Engineer: The target is a DsrE/DsrF-like family protein from Litorivicinus lipolyticus.

Target sequence: MVPLQAPSFTQLSNHNFDELSALLMRADDLARASNFSPVEPVTFVLHGDEINLFKRANYGVNQSLVDLAARLDAFKVIDVRVCETWLRDNQVAVTDLPPFVELVPFGPSFQAGLARSGAIPF

Starting nanobody: QVQLVETGGGLVQAGGSLRLSCAASGNIYGIIYMGWYRQAPGKQRELVAAIFDSGSTFYADSVQGRFTISRDNAKNAVYLQMNSLTPEDTAVYFCNANLQSPNPYRRNYDYWGQGTQVTVSS

This is the structural model for those sequences.
């Protein structure tokens, strides 16, 4: 299989644990197939209740998902971006989330910007 | 300003062992992970091993079972025990650390050491 070479992003969806884990495992499989050669990361744009999967308070239940995301982010396979508007509306501080996640002001606008710049759905 | 200093490289016979050390110094807000990459002449830099804040570890397939990464949190240091070395392990080994930042839009930064040469003779 040809390694992922074009920028890509996750579509806005309120993913449950299994759905998001499947996306992470797919990214991991692609990275392993390329022996972690330099590639454009898959941007995971998180918006909505799926963000709760990453809360530090939920780590004990979601450890396998969060650890996989942390490793993939560390190796530049994925880039995890979290909607600041959702956090504010739900009274969640960015410090309630692991330090590998970064904020974007509004998830839907950020994702639309990626699509306009030529990134494709993952 | 953060500095990473690698030590422990050198010349070793095939089948032998080396232990690499890397200490992070400077104004450190927090450590997300530390690890090792290597680059052989004419090749791209490749991941060798990493250890995360959680204590979880990752190894490239080529070193699994032969190399062990560990850390000392009090010293902000990481160690790579390399056993059963072969000439294919000859490379410059680079320490890498990903450190936390208080900036919510750039929550972490990568830092790199200058490298230490490991040469495995047949």

Analyst: All structures and binding effects here are computed, not measured.

Engineer: What do Q to A at position 100 and Y to R at 105, both in CDR3, do?

Analyst: They are predicted to be harmless but no better, so the starting design remains the baseline. R105 turns a hydrogen bond with target E84 into a salt bridge, while A100 nearly loses target P99. The effects may cancel.

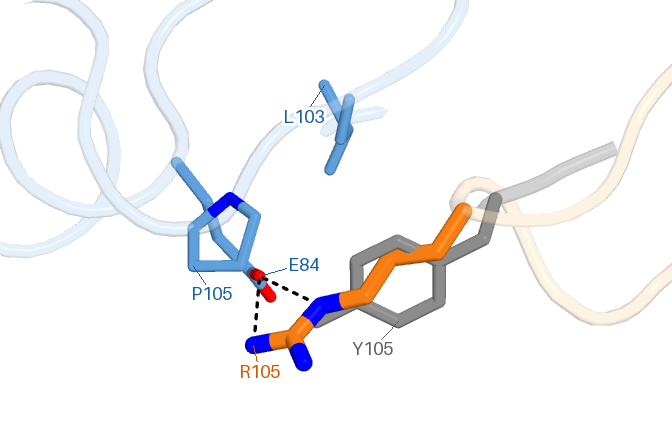
Y to R at position 105, old side chain gray and new orange, with target E84, L103 and P105 in blue. Throughout, dashed lines are the polar contacts of just the one model drawn; only those that persist from model to model count as bonds in the text.

Engineer: And Q to E at position 100 with N to S at 108?

Analyst: That mutant is predicted to bind worse. E100 still rests against target P99, but S108 loses the hydrogen bond to that proline's backbone, perhaps because serine is too short.

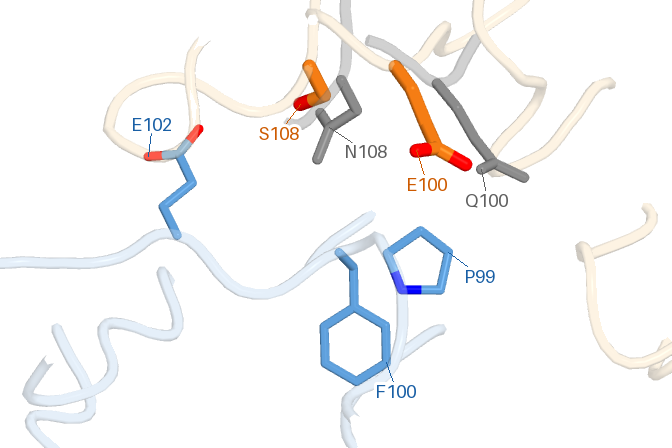
N to S at position 108 and Q to E at 100, with target P99, F100 and E102.

Engineer: What about Y to F at position 33, in CDR1, with R to K at 107?

Analyst: They are expected to hurt badly, and no reliable pose emerges. Y33 hydrogen-bonds to the target backbone at A74, and R107 at V94, L97, P98 and V101. Removing the hydroxyl or the guanidinium could undo those bonds.

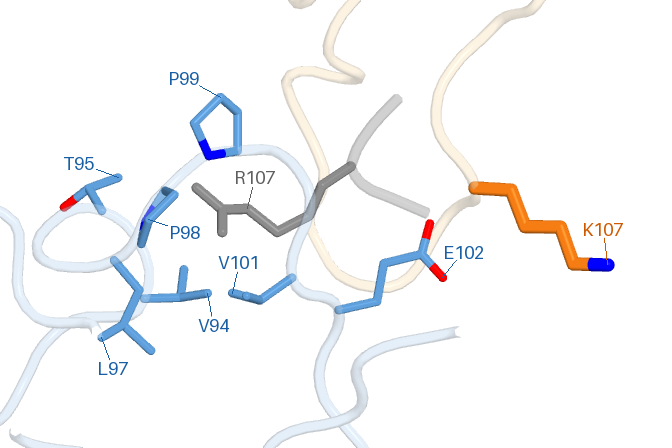
R to K at position 107, laid onto the baseline pose, with target V94, L97, P98 and V101.

Engineer: Y to R at position 105 again, now with D to E at 110?

Analyst: This is predicted to bind better and becomes the baseline. R105 pairs with target E84, and binder D53 gains a salt bridge to target R56, although position 110 loses its bridge to target K76. The new charge pairs may help, but the first mutant has them too, so they cannot be the whole explanation.

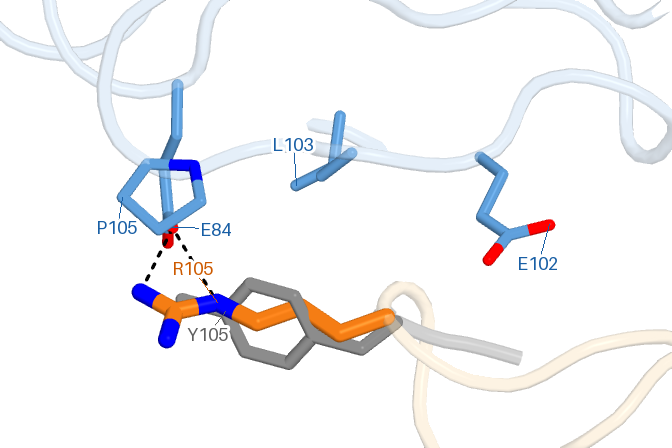
Y to R at position 105, with target E84, E102, L103 and P105.

Engineer: How about I to M at position 32 and R to G at 105?

Analyst: The mutant is inferior by the score. M32 keeps the contacts with target P99 and F100, but glycine has no side chain to pair with target E84, and the pose shifts. That lost charge is the likelier cause.

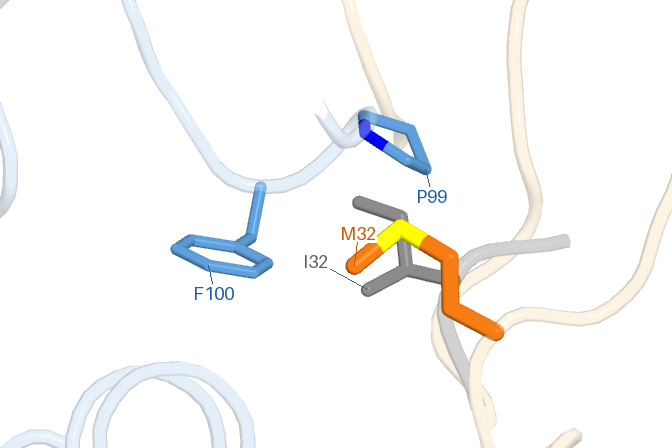
I to M at position 32, with target P99 and F100.

Engineer: F to I at position 52, in CDR2, plus N to Y at 108?

Analyst: It is far less likely to bind, by the model. F52 lies against A70, R71 and A74 on a target helix, which isoleucine only grazes. Position 108 makes little contact before or after, so I suspect the missing ring at 52.

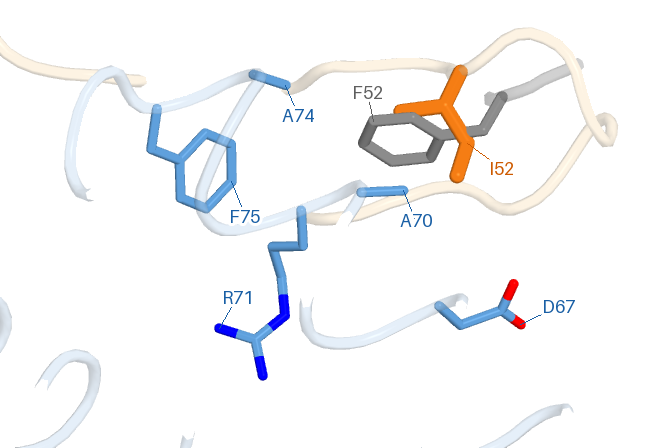
F to I at position 52, with target A70, R71 and A74.

Engineer: What happens with S to H at position 56 and P to K at 104?

Analyst: They are predicted to be harmful. The binder docks differently, losing the hydrogen bond from S56 to target D67 and the backbone bond between P104 and target L103. Histidine may be too bulky, or the loop may need proline's stiffness.

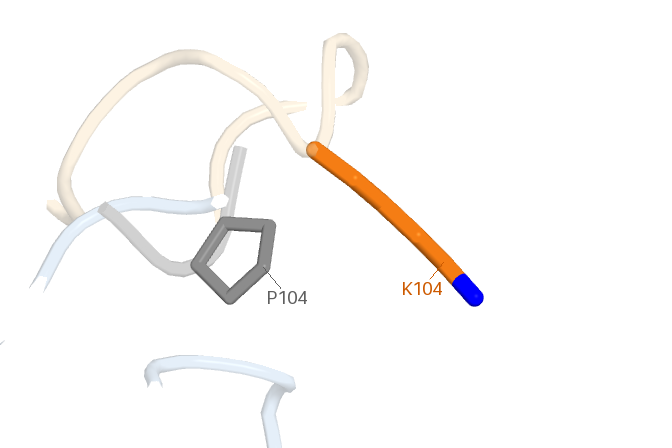
P to K at position 104, with the old binder laid onto the new pose.

Engineer: And G to I at position 30, L to I at 99 and N to K at 108?

Analyst: Together they are expected to help, and all three enter the baseline. K108 forms a salt bridge with target D73 and hydrogen bonds with target F100 and E102, where asparagine made only glancing contact. I30 adds a nonpolar contact with target P99, while I99 has no lasting one. Either I30 or K108 could account for the gain.

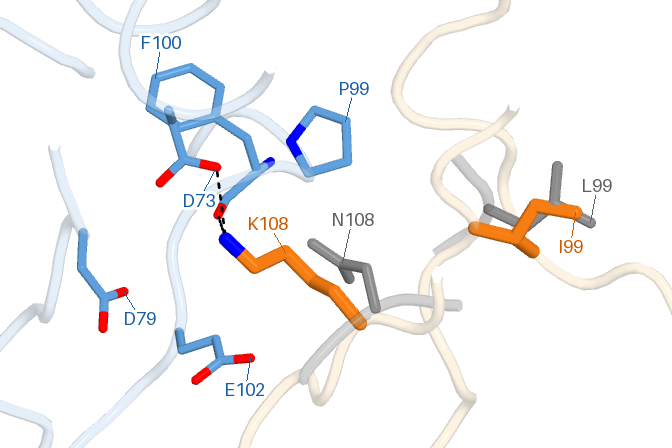
N to K at position 108 and L to I at 99, with target D73, F100 and E102.

Engineer: N to L at position 98, R to Y at 105 and K to D at 108?

Analyst: Predicted binding is far worse, with no trustworthy pose. The edits remove the positive partners of target E84 and D73 and put an acid near the latter, which probably repels it.

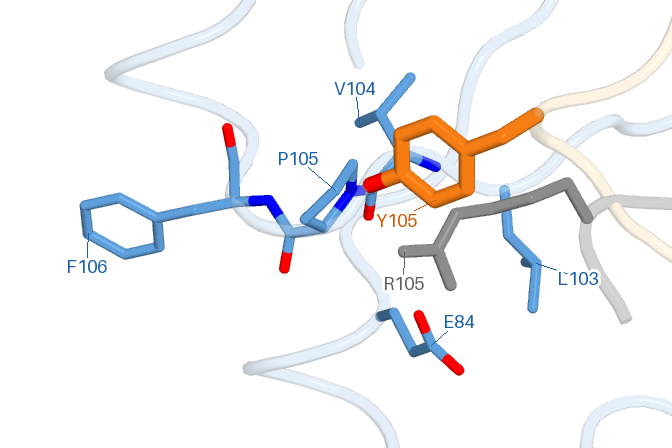
R to Y at position 105, laid onto the baseline pose, with target E84, L103 and P105.

Engineer: What of I to L at position 32 with Q to A at 100?

Analyst: The pair is expected to hurt. L32 still meets target P99 and F100, but alanine cannot make glutamine's hydrogen bond to the target P99 backbone. Binder D53 also loses target R56, which may contribute.

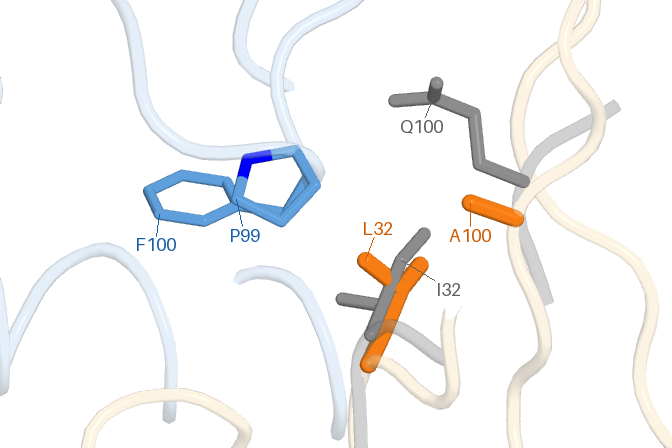
I to L at position 32 and Q to A at 100, with target P99 and F100.

Engineer: Y to W at position 33 and R to W at 105?

Analyst: By the model, this mutant is much less likely to bind, and its placement is uncertain. Tryptophan cannot form the salt bridge to target E84, and at 33 it may crowd target A74.

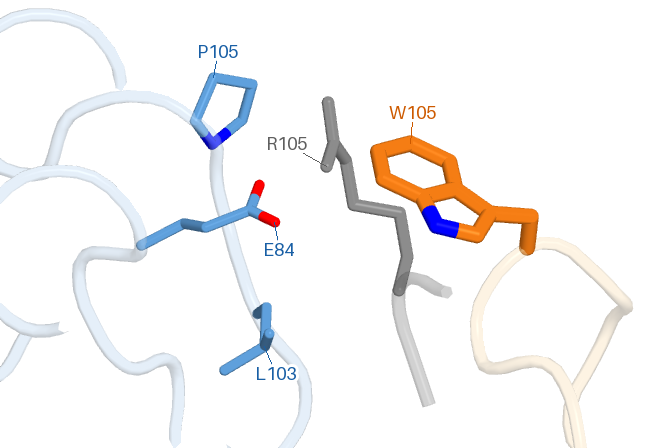
R to W at position 105, laid onto the baseline pose, with target E84, L103 and P105.

Engineer: How do N to G at position 98 and N to D at 103 fare?

Analyst: The mutant is superior by the score and becomes the baseline. Neither position holds a contact with the target before or after. Elsewhere, binder F52 gains target F75 and S54 bonds to target D67, while Y33 and R106 lose hydrogen bonds. The contacts don't clearly explain the improvement.

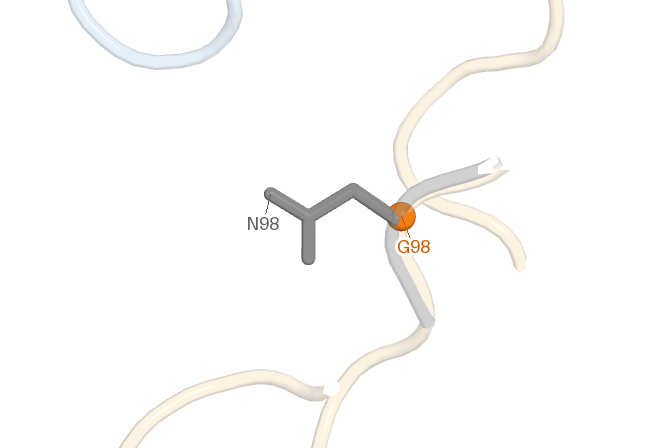
N to G at position 98.

Engineer: I to L at position 99, Q to A at 100 and E to D at 110?

Analyst: These are predicted to be harmful. Position 99 still has no steady contact, and either acid at 110 pairs with target K76. That points to A100, which gives up the hydrogen bond and most of the packing with target P99.

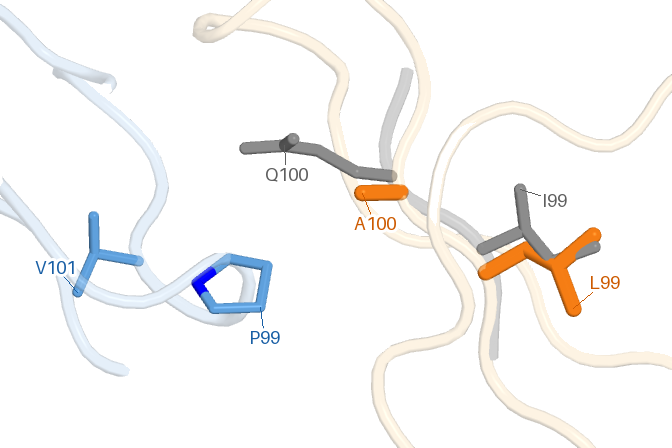
Q to A at position 100 and I to L at 99, with target P99 and V101.

Engineer: And F to L at position 52 with K to P at 108?

Analyst: They are expected to hurt greatly. L52 keeps target A70 and R71 but no longer reaches A74 or F75. Proline has neither the charge to pair with target D73 and E102 nor a backbone NH to donate. Both losses plausibly matter.

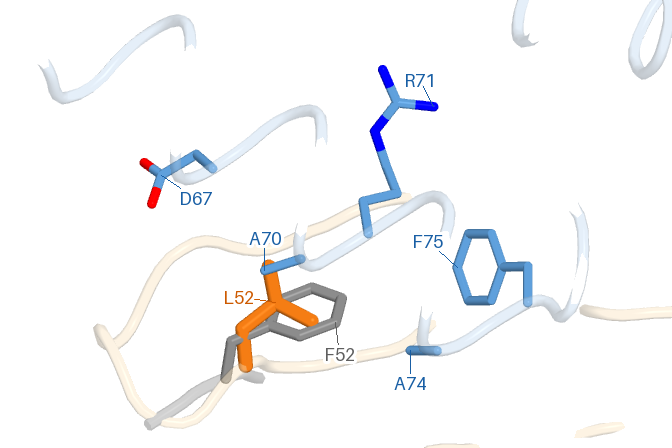
F to L at position 52, with target A70, R71, A74 and F75.

Engineer: What about I to K at position 30, Y to T at 33 and P to I at 104?

Analyst: That is far inferior by the score. K30 and T33 retain contact with target P99 and A74 respectively, but I104 loses target V94 and the backbone bond to target L103. As before, proline may be shaping the loop, though its effect isn't isolated.

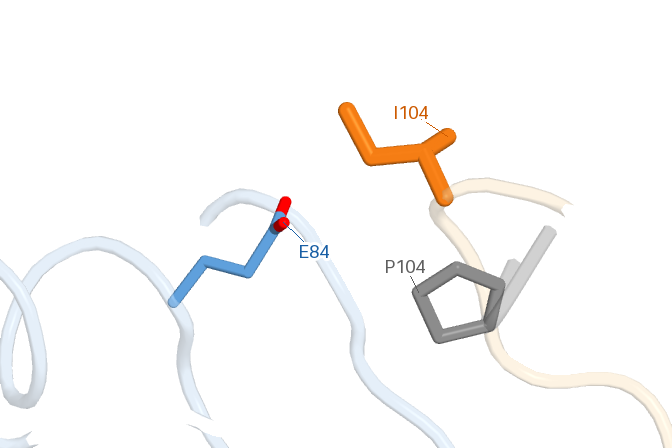
P to I at position 104, with target E84 and the old binder laid onto the new pose.

Engineer: Y to L at position 33, R to K at 105 and K to R at 108?

Analyst: This mutant is predicted to bind much worse. L33 still touches target A74, but the pose shifts and K105 only brushes target E84. R108 loses the salt bridges to target D73 and E102 and sits near the positive target K76. Preserving charge is apparently not enough.

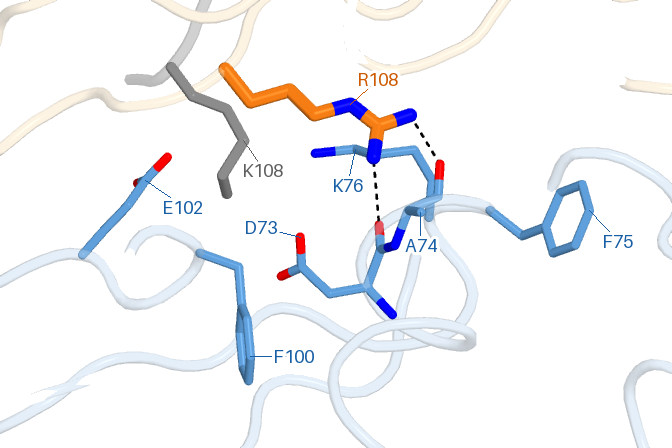
K to R at position 108, with target D73, A74, K76 and E102.

Engineer: How about F to D at position 58 and K to T at 108?

Analyst: They are predicted to be very harmful. Binder positions 50, 52 and 58 all lose target F75, whose ring is presumably a poor neighbor for aspartate. T108 keeps the backbone bond to target E102 but forms no salt bridge.

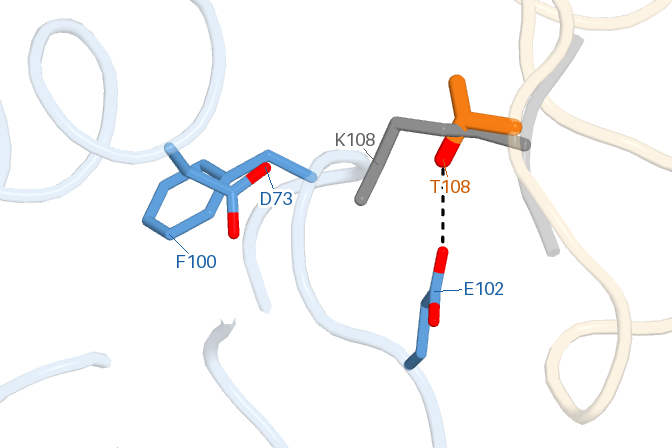
K to T at position 108, with target D73, F100 and E102.

Engineer: And F to Q at position 52 with R to S at 105?

Analyst: Binding is far less likely, by the model. Polar Q52 keeps only A70 of the target helix, and S105 trades the salt bridge with target E84 for a backbone bond to target L103, seemingly too little compensation.

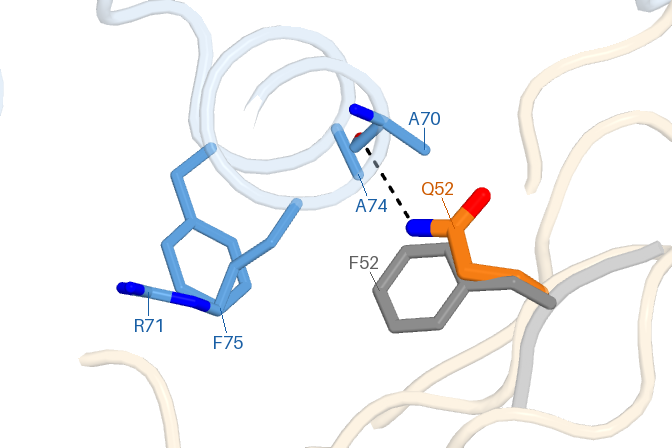
F to Q at position 52, with target A70, R71, A74 and F75.

Engineer: Which design comes out best?

Analyst: The baseline carrying I30, G98, I99, D103, R105, K108 and E110. It is predicted to bind far better than the start, with a confidently modelled interface.

Final sequence: QVQLVETGGGLVQAGGSLRLSCAASGNIYIIIYMGWYRQAPGKQRELVAAIFDSGSTFYADSVQGRFTISRDNAKNAVYLQMNSLTPEDTAVYFCNAGIQSPDPRRRKYEYWGQGTQVTVSS

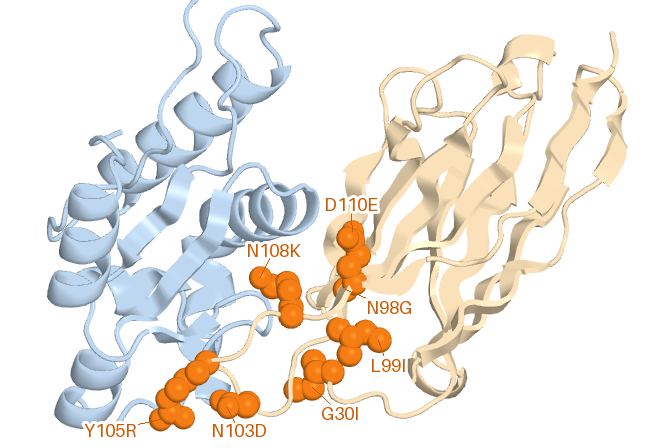
The final complex, target pale blue and binder pale orange, with side chains that differ from the start as orange spheres.

Engineer: So what does this target want from a binder?

Analyst: The predictions favor aromatic rings at binder positions 52 and 58 against the target helix from A70 to F75. Around target P99, they favor nonpolar I30 and I32 and a hydrogen bond from Q100. They also favor matched charges: R105 with target E84, R107 with target D79 and E102, K108 with target D73 and E102, and acids at 53 and 110 with target R56 and K76.

They argue against removing those rings, losing the positive charges in CDR3, swapping lysine and arginine there, or replacing Y33 or P104. Every mutant combines edits, so each single-position preference remains an inference.